# Fitting a nanobody to an acidic patch with a greasy core

How does a binder grip a surface where oily side chains lie among negative charges? Covering the oily parts is favorable, but pulling water off a carboxylate is costly unless something takes its place. This site, on the nucleoid-associated protein CMJ49_11360 from Planctomycetales, also includes a glycine loop with little to hold but backbone.

Target sequence: MFDNIKSLGALMKNAGEIKQKAAELQEQLERQTVEGESGGGAVRVTMNGKGHVLRVQLDQPLLVGIAGDDKEIVEELIAAAVNGATARMHQLVAEEMQKVTGGLNIPGLTDALGSGQIESTT

Starting nanobody: QVQLQESGGGLVQAGGSLRLSCAASGGNIKRYTVAWFRQAPGKAREFAAGILSLIGKTDYEDSVKGRFTISRDNAKNTMYLQMNSLKPEDTAVYYCAAISILSDGPWTTAKNYDYWGKGTQVTVSS

Predicted structure:
């Protein structure tokens, strides 16, 4: 009886600790940023660890391209910089998860985070 | 796939000038950063100058600043390197190289470049 009650209390404590760890990690990731670039730095994208794009910066000569014949190329540059930032955001999340877990796979932690990481399973 | 062909190399006396050309085919240089790398005998290939062809943004290795000028003509799909005040240490094979403007790696690092010309010899005699 004491063993069953003690085991139930430990299980509930561990679940609460996992939830708290997940919340703390999400707050940390929101405050951390990564950057993606394209065109030798002519396009720069800042993204946080939750995948929100915070800023897009364009070198001024690209605005001439948007107004002229090079609009599609500039649009491709922006997409590439966003994709680069997204890749670095996924790397950041993976690194911070590893620090919190000590490298162990904790399925409950991943679920509690409601991870924004998308990995195709096709 | 862009293909690159250098021309304009040769023998020149110290203090002289040469103009290298890099003609591109099979691709539009507006979609590339295009650069000159050089390789002196017994040395690694090193960055000399680069240009983002779309907007004309340039970069130079310190030892060539003020002496070399990179430019491009998008209508002719060609990049140029004007080399003035040449010194014997400028003796090298000069390679034209290109990398997609969509890449985010450093454009001064040779291994990041996907497309290379065959090279043209520049020899500066004392």
């Amino acid at each position: 009886m004491f063993d069953n009650i003690k085991s139930l209390g430990a299980l509930m404590k561990n679940a609460g600790e996992i939830k708290q760890k997940a919340a703390e990690l999400q707050e940390q990731l929101e405050r951390q940023t990564v950057e993606g670039e394209s065109g030798g730095g002519a396009v720069r994208v800042t993204m946080n660890g939750k995948g929100h794009v915070l800023r897009v910066q364009l070198d001024q000569p690209l605005l001439v391209g948007i107004a002229g014949d090079d609009k599609e190329i500039v649009e491709e540059l922006i997409a590439a910089a966003v994709n680069g930032a997204t890749a670095r955001m996924h790397q950041l999340v993976a690194e911070e998860m590893q620090k919190v877990t000590g490298g162990l796979n904790i399925p409950g932690l991943t679920d509690a985070l409601g991870s924004g990481q998308i990995e195709s399973t096709t | 796939q862009v293909q690159l062909q250098e021309s304009g190399g040769g023998l020149v006396q110290a203090g002289g000038s040469l103009r290298l050309s890099c003609a591109a085919s099979g691709g539009n240089i507006k979609r590339y950063t295009v650069a000159w790398f050089r390789q002196a005998p017994g040395k690694a290939r090193e960055f000399a100058a680069g240009i983002l062809s779309l907007i004309g943004k340039t970069d130079y290795e310190d030892s060539v600043k003020g002496r070399f000028t990179i430019s491009r003509d998008n209508a002719k799909n060609t990049m140029y390197l004007q080399m003035n005040s040449l010194k014997p240490e400028d003796t090298a094979v000069y390679y034209c190289a290109a990398i997609s403007i969509l890449s985010d790696g450093p454009w001064t690092t040779a291994k990041n470049y996907d497309y290379w010309g065959k090279g043209t010899q520049v020899t500066v005699s004392s």

Every structure and binding outcome here comes from computation, with no experiment behind it. Residues are numbered sequentially along each chain, without an antibody numbering scheme.

At the start, the nanobody's K30, R31, K57 and D104 formed salt bridges with the target's D70, E76, D59 and R88, respectively. Its L54 and I55 in CDR2, and I101 and L102 in CDR3, rested on the target's helices. Each round mutated the baseline, meaning the best design so far.

## Round 1: L52I+K57R

This pair was predicted to be harmless, and the baseline stayed. L52 had rested on target G39, while isoleucine only grazed G39 and G40. Arginine preserved K57's salt bridge to target D59 and hydrogen bond to the G40 backbone, suggesting that either positive side chain could serve.

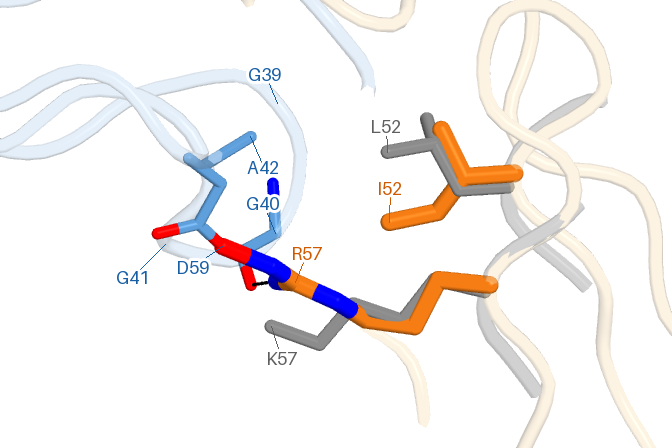
L52I+K57R near target G39, G40, A42 and D59, with old side chains in gray, new ones in orange and target residues in blue. Only one of the repeated predictions is pictured each time, with dashes for its possible hydrogen bonds; a bond that most other predictions lack is treated as absent in the text.

## Round 2: T33I

T33I came out ahead in the prediction and became the baseline. This CDR1 threonine had made no lasting contact, whereas isoleucine brushed target G39 and G40. A larger nonpolar group may cover the exposed loop better, though such light contact is a thin explanation.

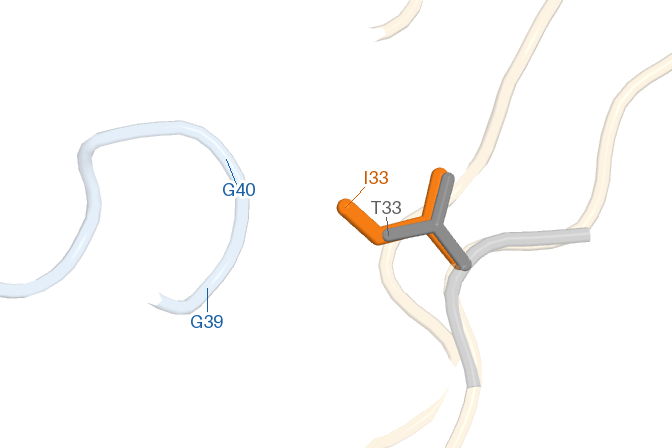
T33I beside target G39 and G40.

## Round 3: I33T+L102A

Predicted affinity was lower with I33T+L102A, and both were dropped. L102 had nestled against target E76, L77 and A80, while alanine only skimmed S38, L77 and A80. New contacts from binder K57 and I101 did not compensate. Because I33T also undid the previous gain, the cost of L102A alone is unknown.

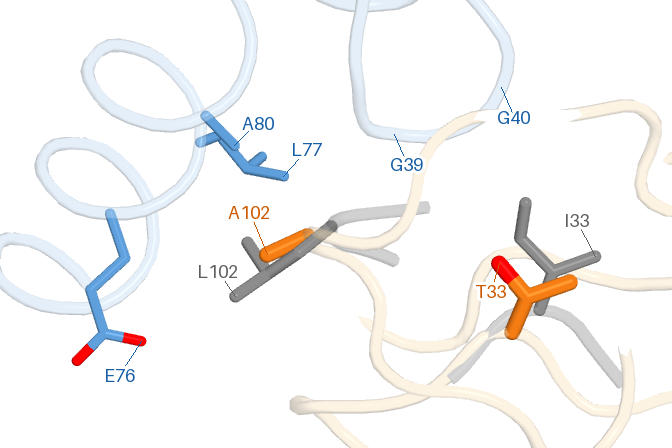
I33T+L102A with target G39, G40, E76, L77 and A80.

## Round 4: L54A

L54A was predicted to impair binding and was discarded. Leucine had spanned target D70 and I73, but alanine reached only I73. Binder K30 and I33 gained contacts, yet these apparently could not replace the surface that leucine had buried.

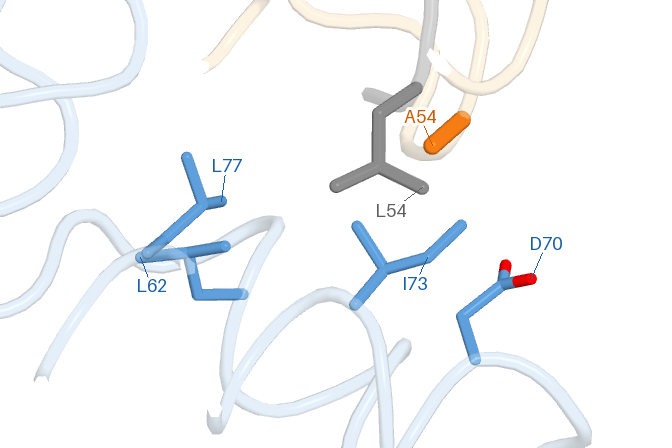
L54A among target L62, D70, I73 and L77.

## Round 5: L54S

Serine at the same position came out behind in the prediction, so leucine stayed. The contacts with target D70 and I73 both disappeared, although binder I33 settled against target G39. Serine is probably too short and polar for this spot.

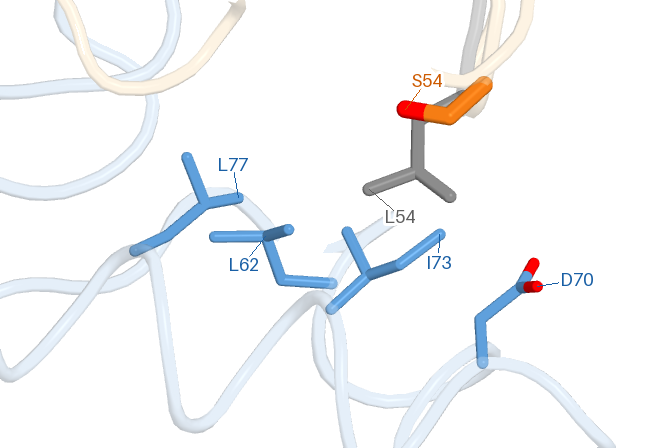
L54S with target L62, D70, I73 and L77.

## Round 6: R31V+I55D

This combination was predicted to be very harmful and was rejected. Valine kept R31's contact with target I73 but lost its salt bridge to E76. Aspartate still lay against target P61 and L62, as I55 had, but brought a negative charge close to D59. Both mutations plausibly hurt on an acidic surface, and their shares cannot be separated.

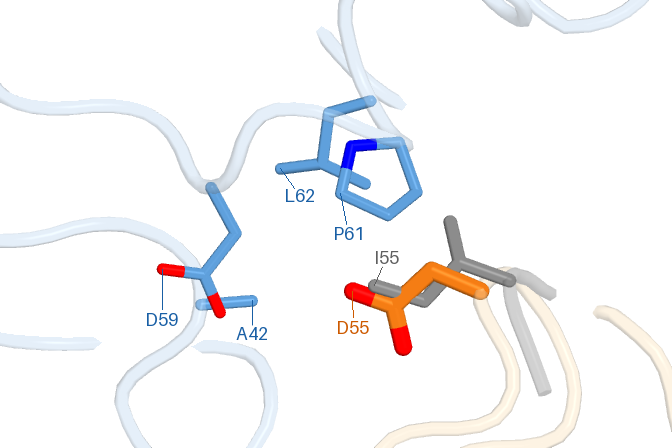
I55D near target A42, D59, P61 and L62.

## Round 7: K30S+I33V

Predicted affinity was far lower with K30S+I33V, and neither was kept. Serine gave up K30's salt bridge to target D70, while valine brushed G39 and G40 much as I33 had. The lost charge pair is the likelier cause, though neither mutation was tested alone.

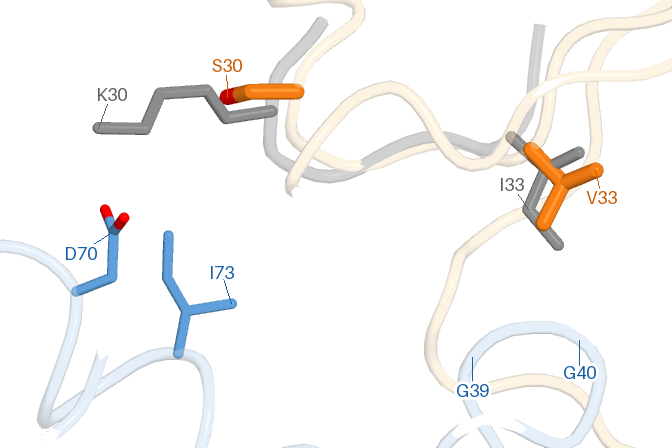
K30S+I33V with target G39, G40, D70 and I73.

## Round 8: I55T+L102Q

The prediction put this pair behind, leaving the baseline unchanged. Threonine at 55 held on to target P61 but lost L62. Glutamine at 102 retained target A80 but lost E76 and L77. Each polar replacement covered less of a greasy patch, which may explain their joint cost.

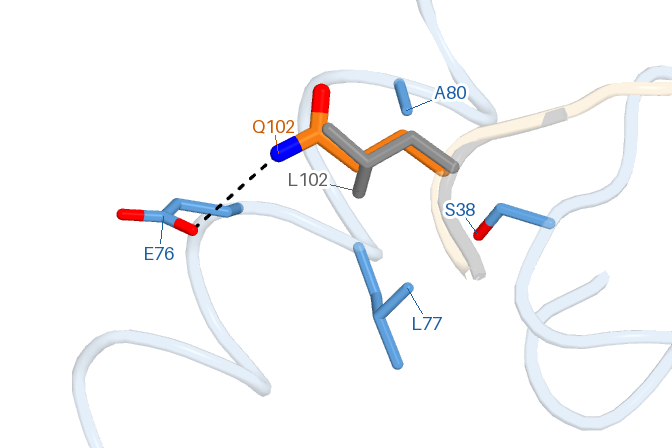
L102Q beside target S38, E76, L77 and A80.

## Round 9: L52I+A110P

L52I+A110P left predicted affinity about level and was not adopted. Position 52 shifted its contact from target G39 to G40, seemingly an even trade. In CDR3, neither alanine nor proline at 110 consistently reached the target.

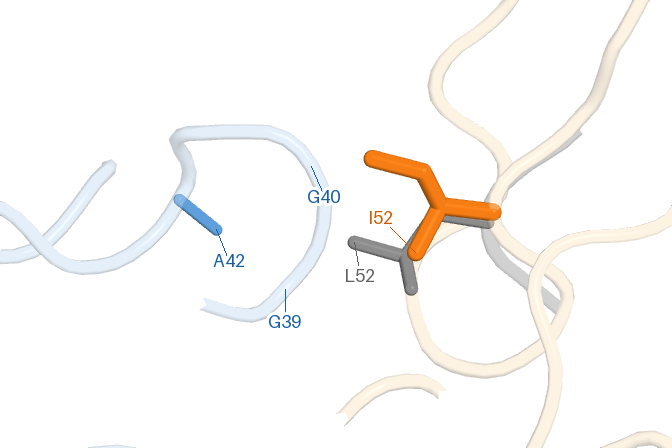
L52I beside target G39, G40 and A42.

## Round 10: R31I

R31I was predicted to be harmful, and arginine remained. Isoleucine preserved the contact with target I73 but could not pair with E76. Arginine seems to do two jobs here, offering a hydrocarbon stem to one neighbor and a charged tip to the other.

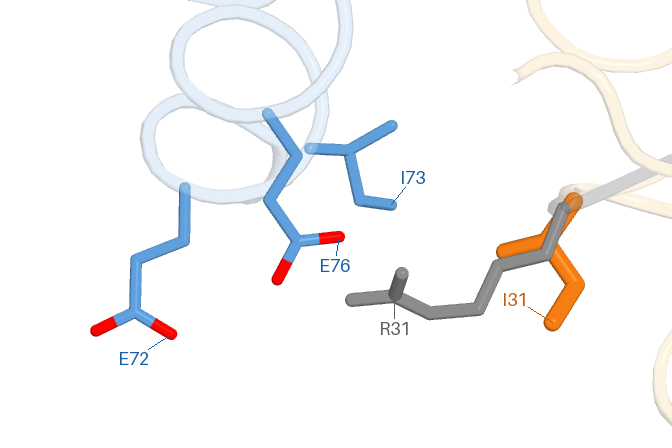
R31I near target E72, I73 and E76.

## Round 11: L54N

Asparagine at 54 lowered predicted affinity and was set aside. Leucine's close fit against target D70 and I73 gave way to glancing contacts with L62, D70, I73 and L77. Asparagine approaches leucine in size, so its polar amide was probably a poor match for these mostly nonpolar neighbors.

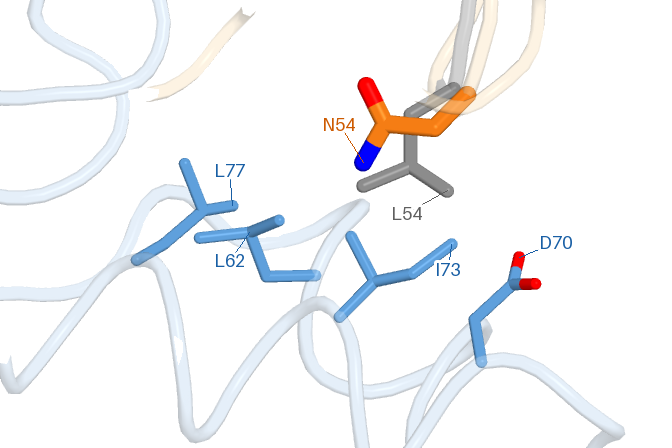
L54N among target L62, D70, I73 and L77.

## Round 12: I33N

I33N came out behind in the prediction and was not retained. Asparagine grazed target G39 and G40 just as isoleucine had, but CDR2 contacts shifted. Binder L52, L54 and I55 gained neighbors, while L54 lost target I73 and K57 lost its bridge to target D59. The cost may therefore have been partly indirect.

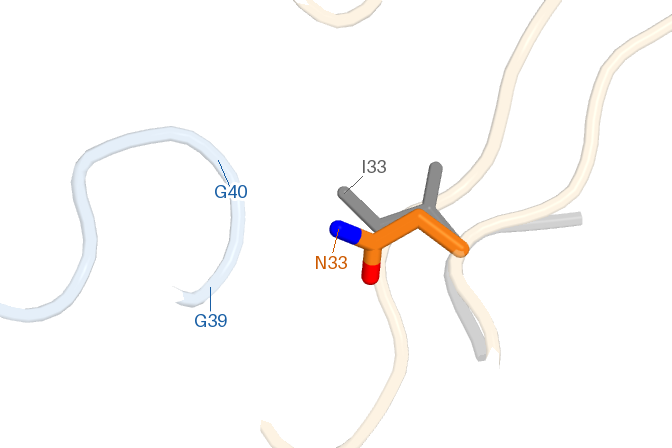
I33N beside target G39 and G40.

## Round 13: L52I+G105K

Together these mutations were predicted to improve binding, and both joined the baseline. Position 52 again moved from target G39 to G40, and CDR3 position 105 had no persistent contact before or after. The contacts do not explain the gain. The earlier neutral pairs containing L52I hint at a role for lysine, perhaps through long-range attraction or loop shape, but G105K was never tested alone.

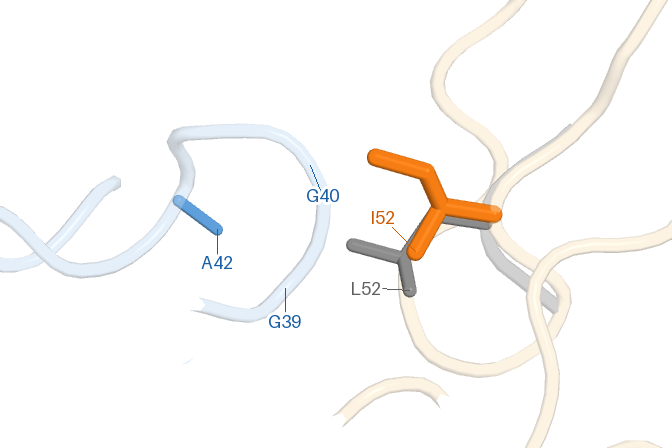
L52I with target G39, G40 and A42.

## Round 14: R31L

Against the new baseline, R31L was predicted to impair binding and was dropped. Leucine maintained the contact with target I73 and forfeited the E76 salt bridge. This echoed R31I, strengthening the inference that the charge matters.

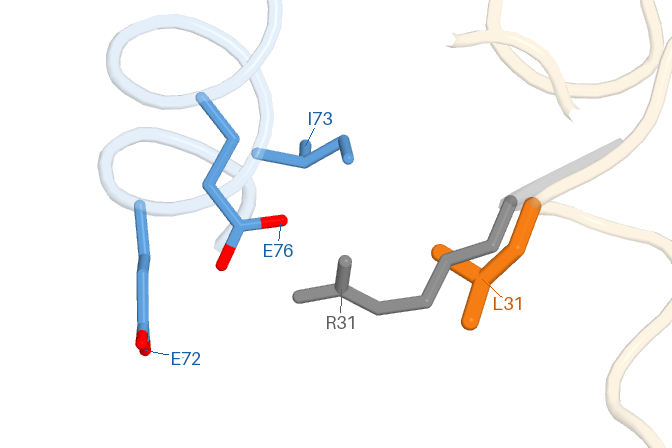
R31L near target E72, I73 and E76.

## Round 15: I52Q

I52Q was predicted to be harmless but no help, so isoleucine stayed. Glutamine traded contact with target G40 for G39 and hydrogen-bonded to its backbone. Binder K57 and W107 also gained contacts with target A42 and G40, respectively. The new bond may only have repaid the cost of removing water from the amide.

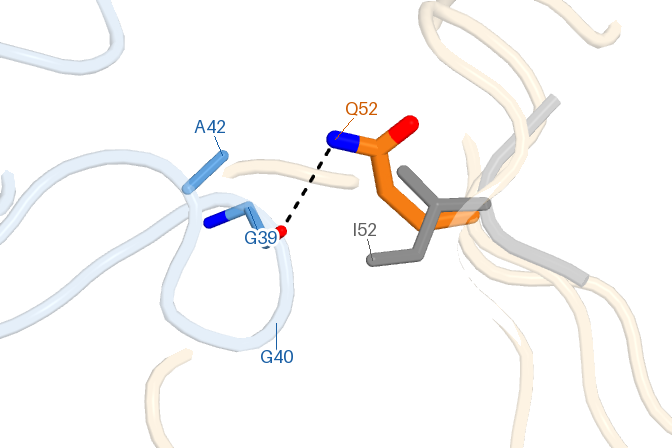
I52Q beside target G39, G40 and A42.

## The resulting design

The best design carried T33I+L52I+G105K. Its predicted affinity was far higher than the starting nanobody's, and its interface was modeled with confidence.

Final sequence: QVQLQESGGGLVQAGGSLRLSCAASGGNIKRYIVAWFRQAPGKAREFAAGIISLIGKTDYEDSVKGRFTISRDNAKNTMYLQMNSLKPEDTAVYYCAAISILSDKPWTTAKNYDYWGKGTQVTVSS

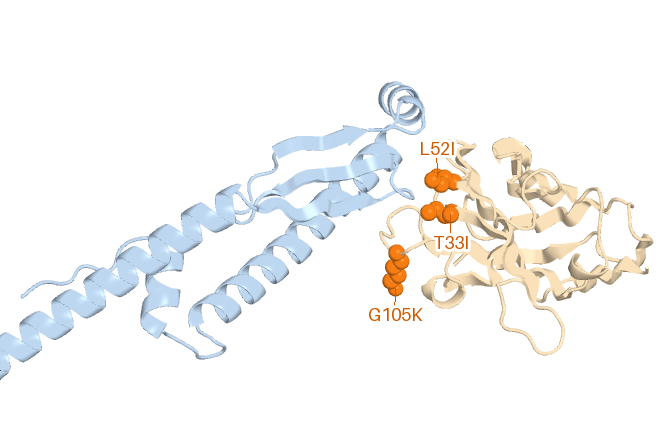
The final complex, with the target in pale blue, the binder in pale orange and side chains that differ from the start as orange spheres.

## What this target wants

The predictions favor a nonpolar center bordered by complementary charges. On the binder, that means keeping K30 opposite target D70 and R31 opposite E76. It also means bulky hydrophobic side chains: L54 against target D70 and I73, I55 against P61 and L62, and L102 against E76, L77 and A80. The evidence is clearest for R31 and L54, which were mutated singly. Binder I101, with its backbone hydrogen bond to target G39, and D104, bridging to target R88, persisted but were never varied.

Beside the target's glycine loop, the predictions prefer isoleucine to threonine or asparagine at binder position 33, while position 52 tolerates leucine, isoleucine or glutamine. Lysine at 105 is favored alongside I52, for uncertain reasons.

They argue against removing CDR1's positive charges, making the central hydrophobic residues smaller or polar, and probably placing an acid next to target D59.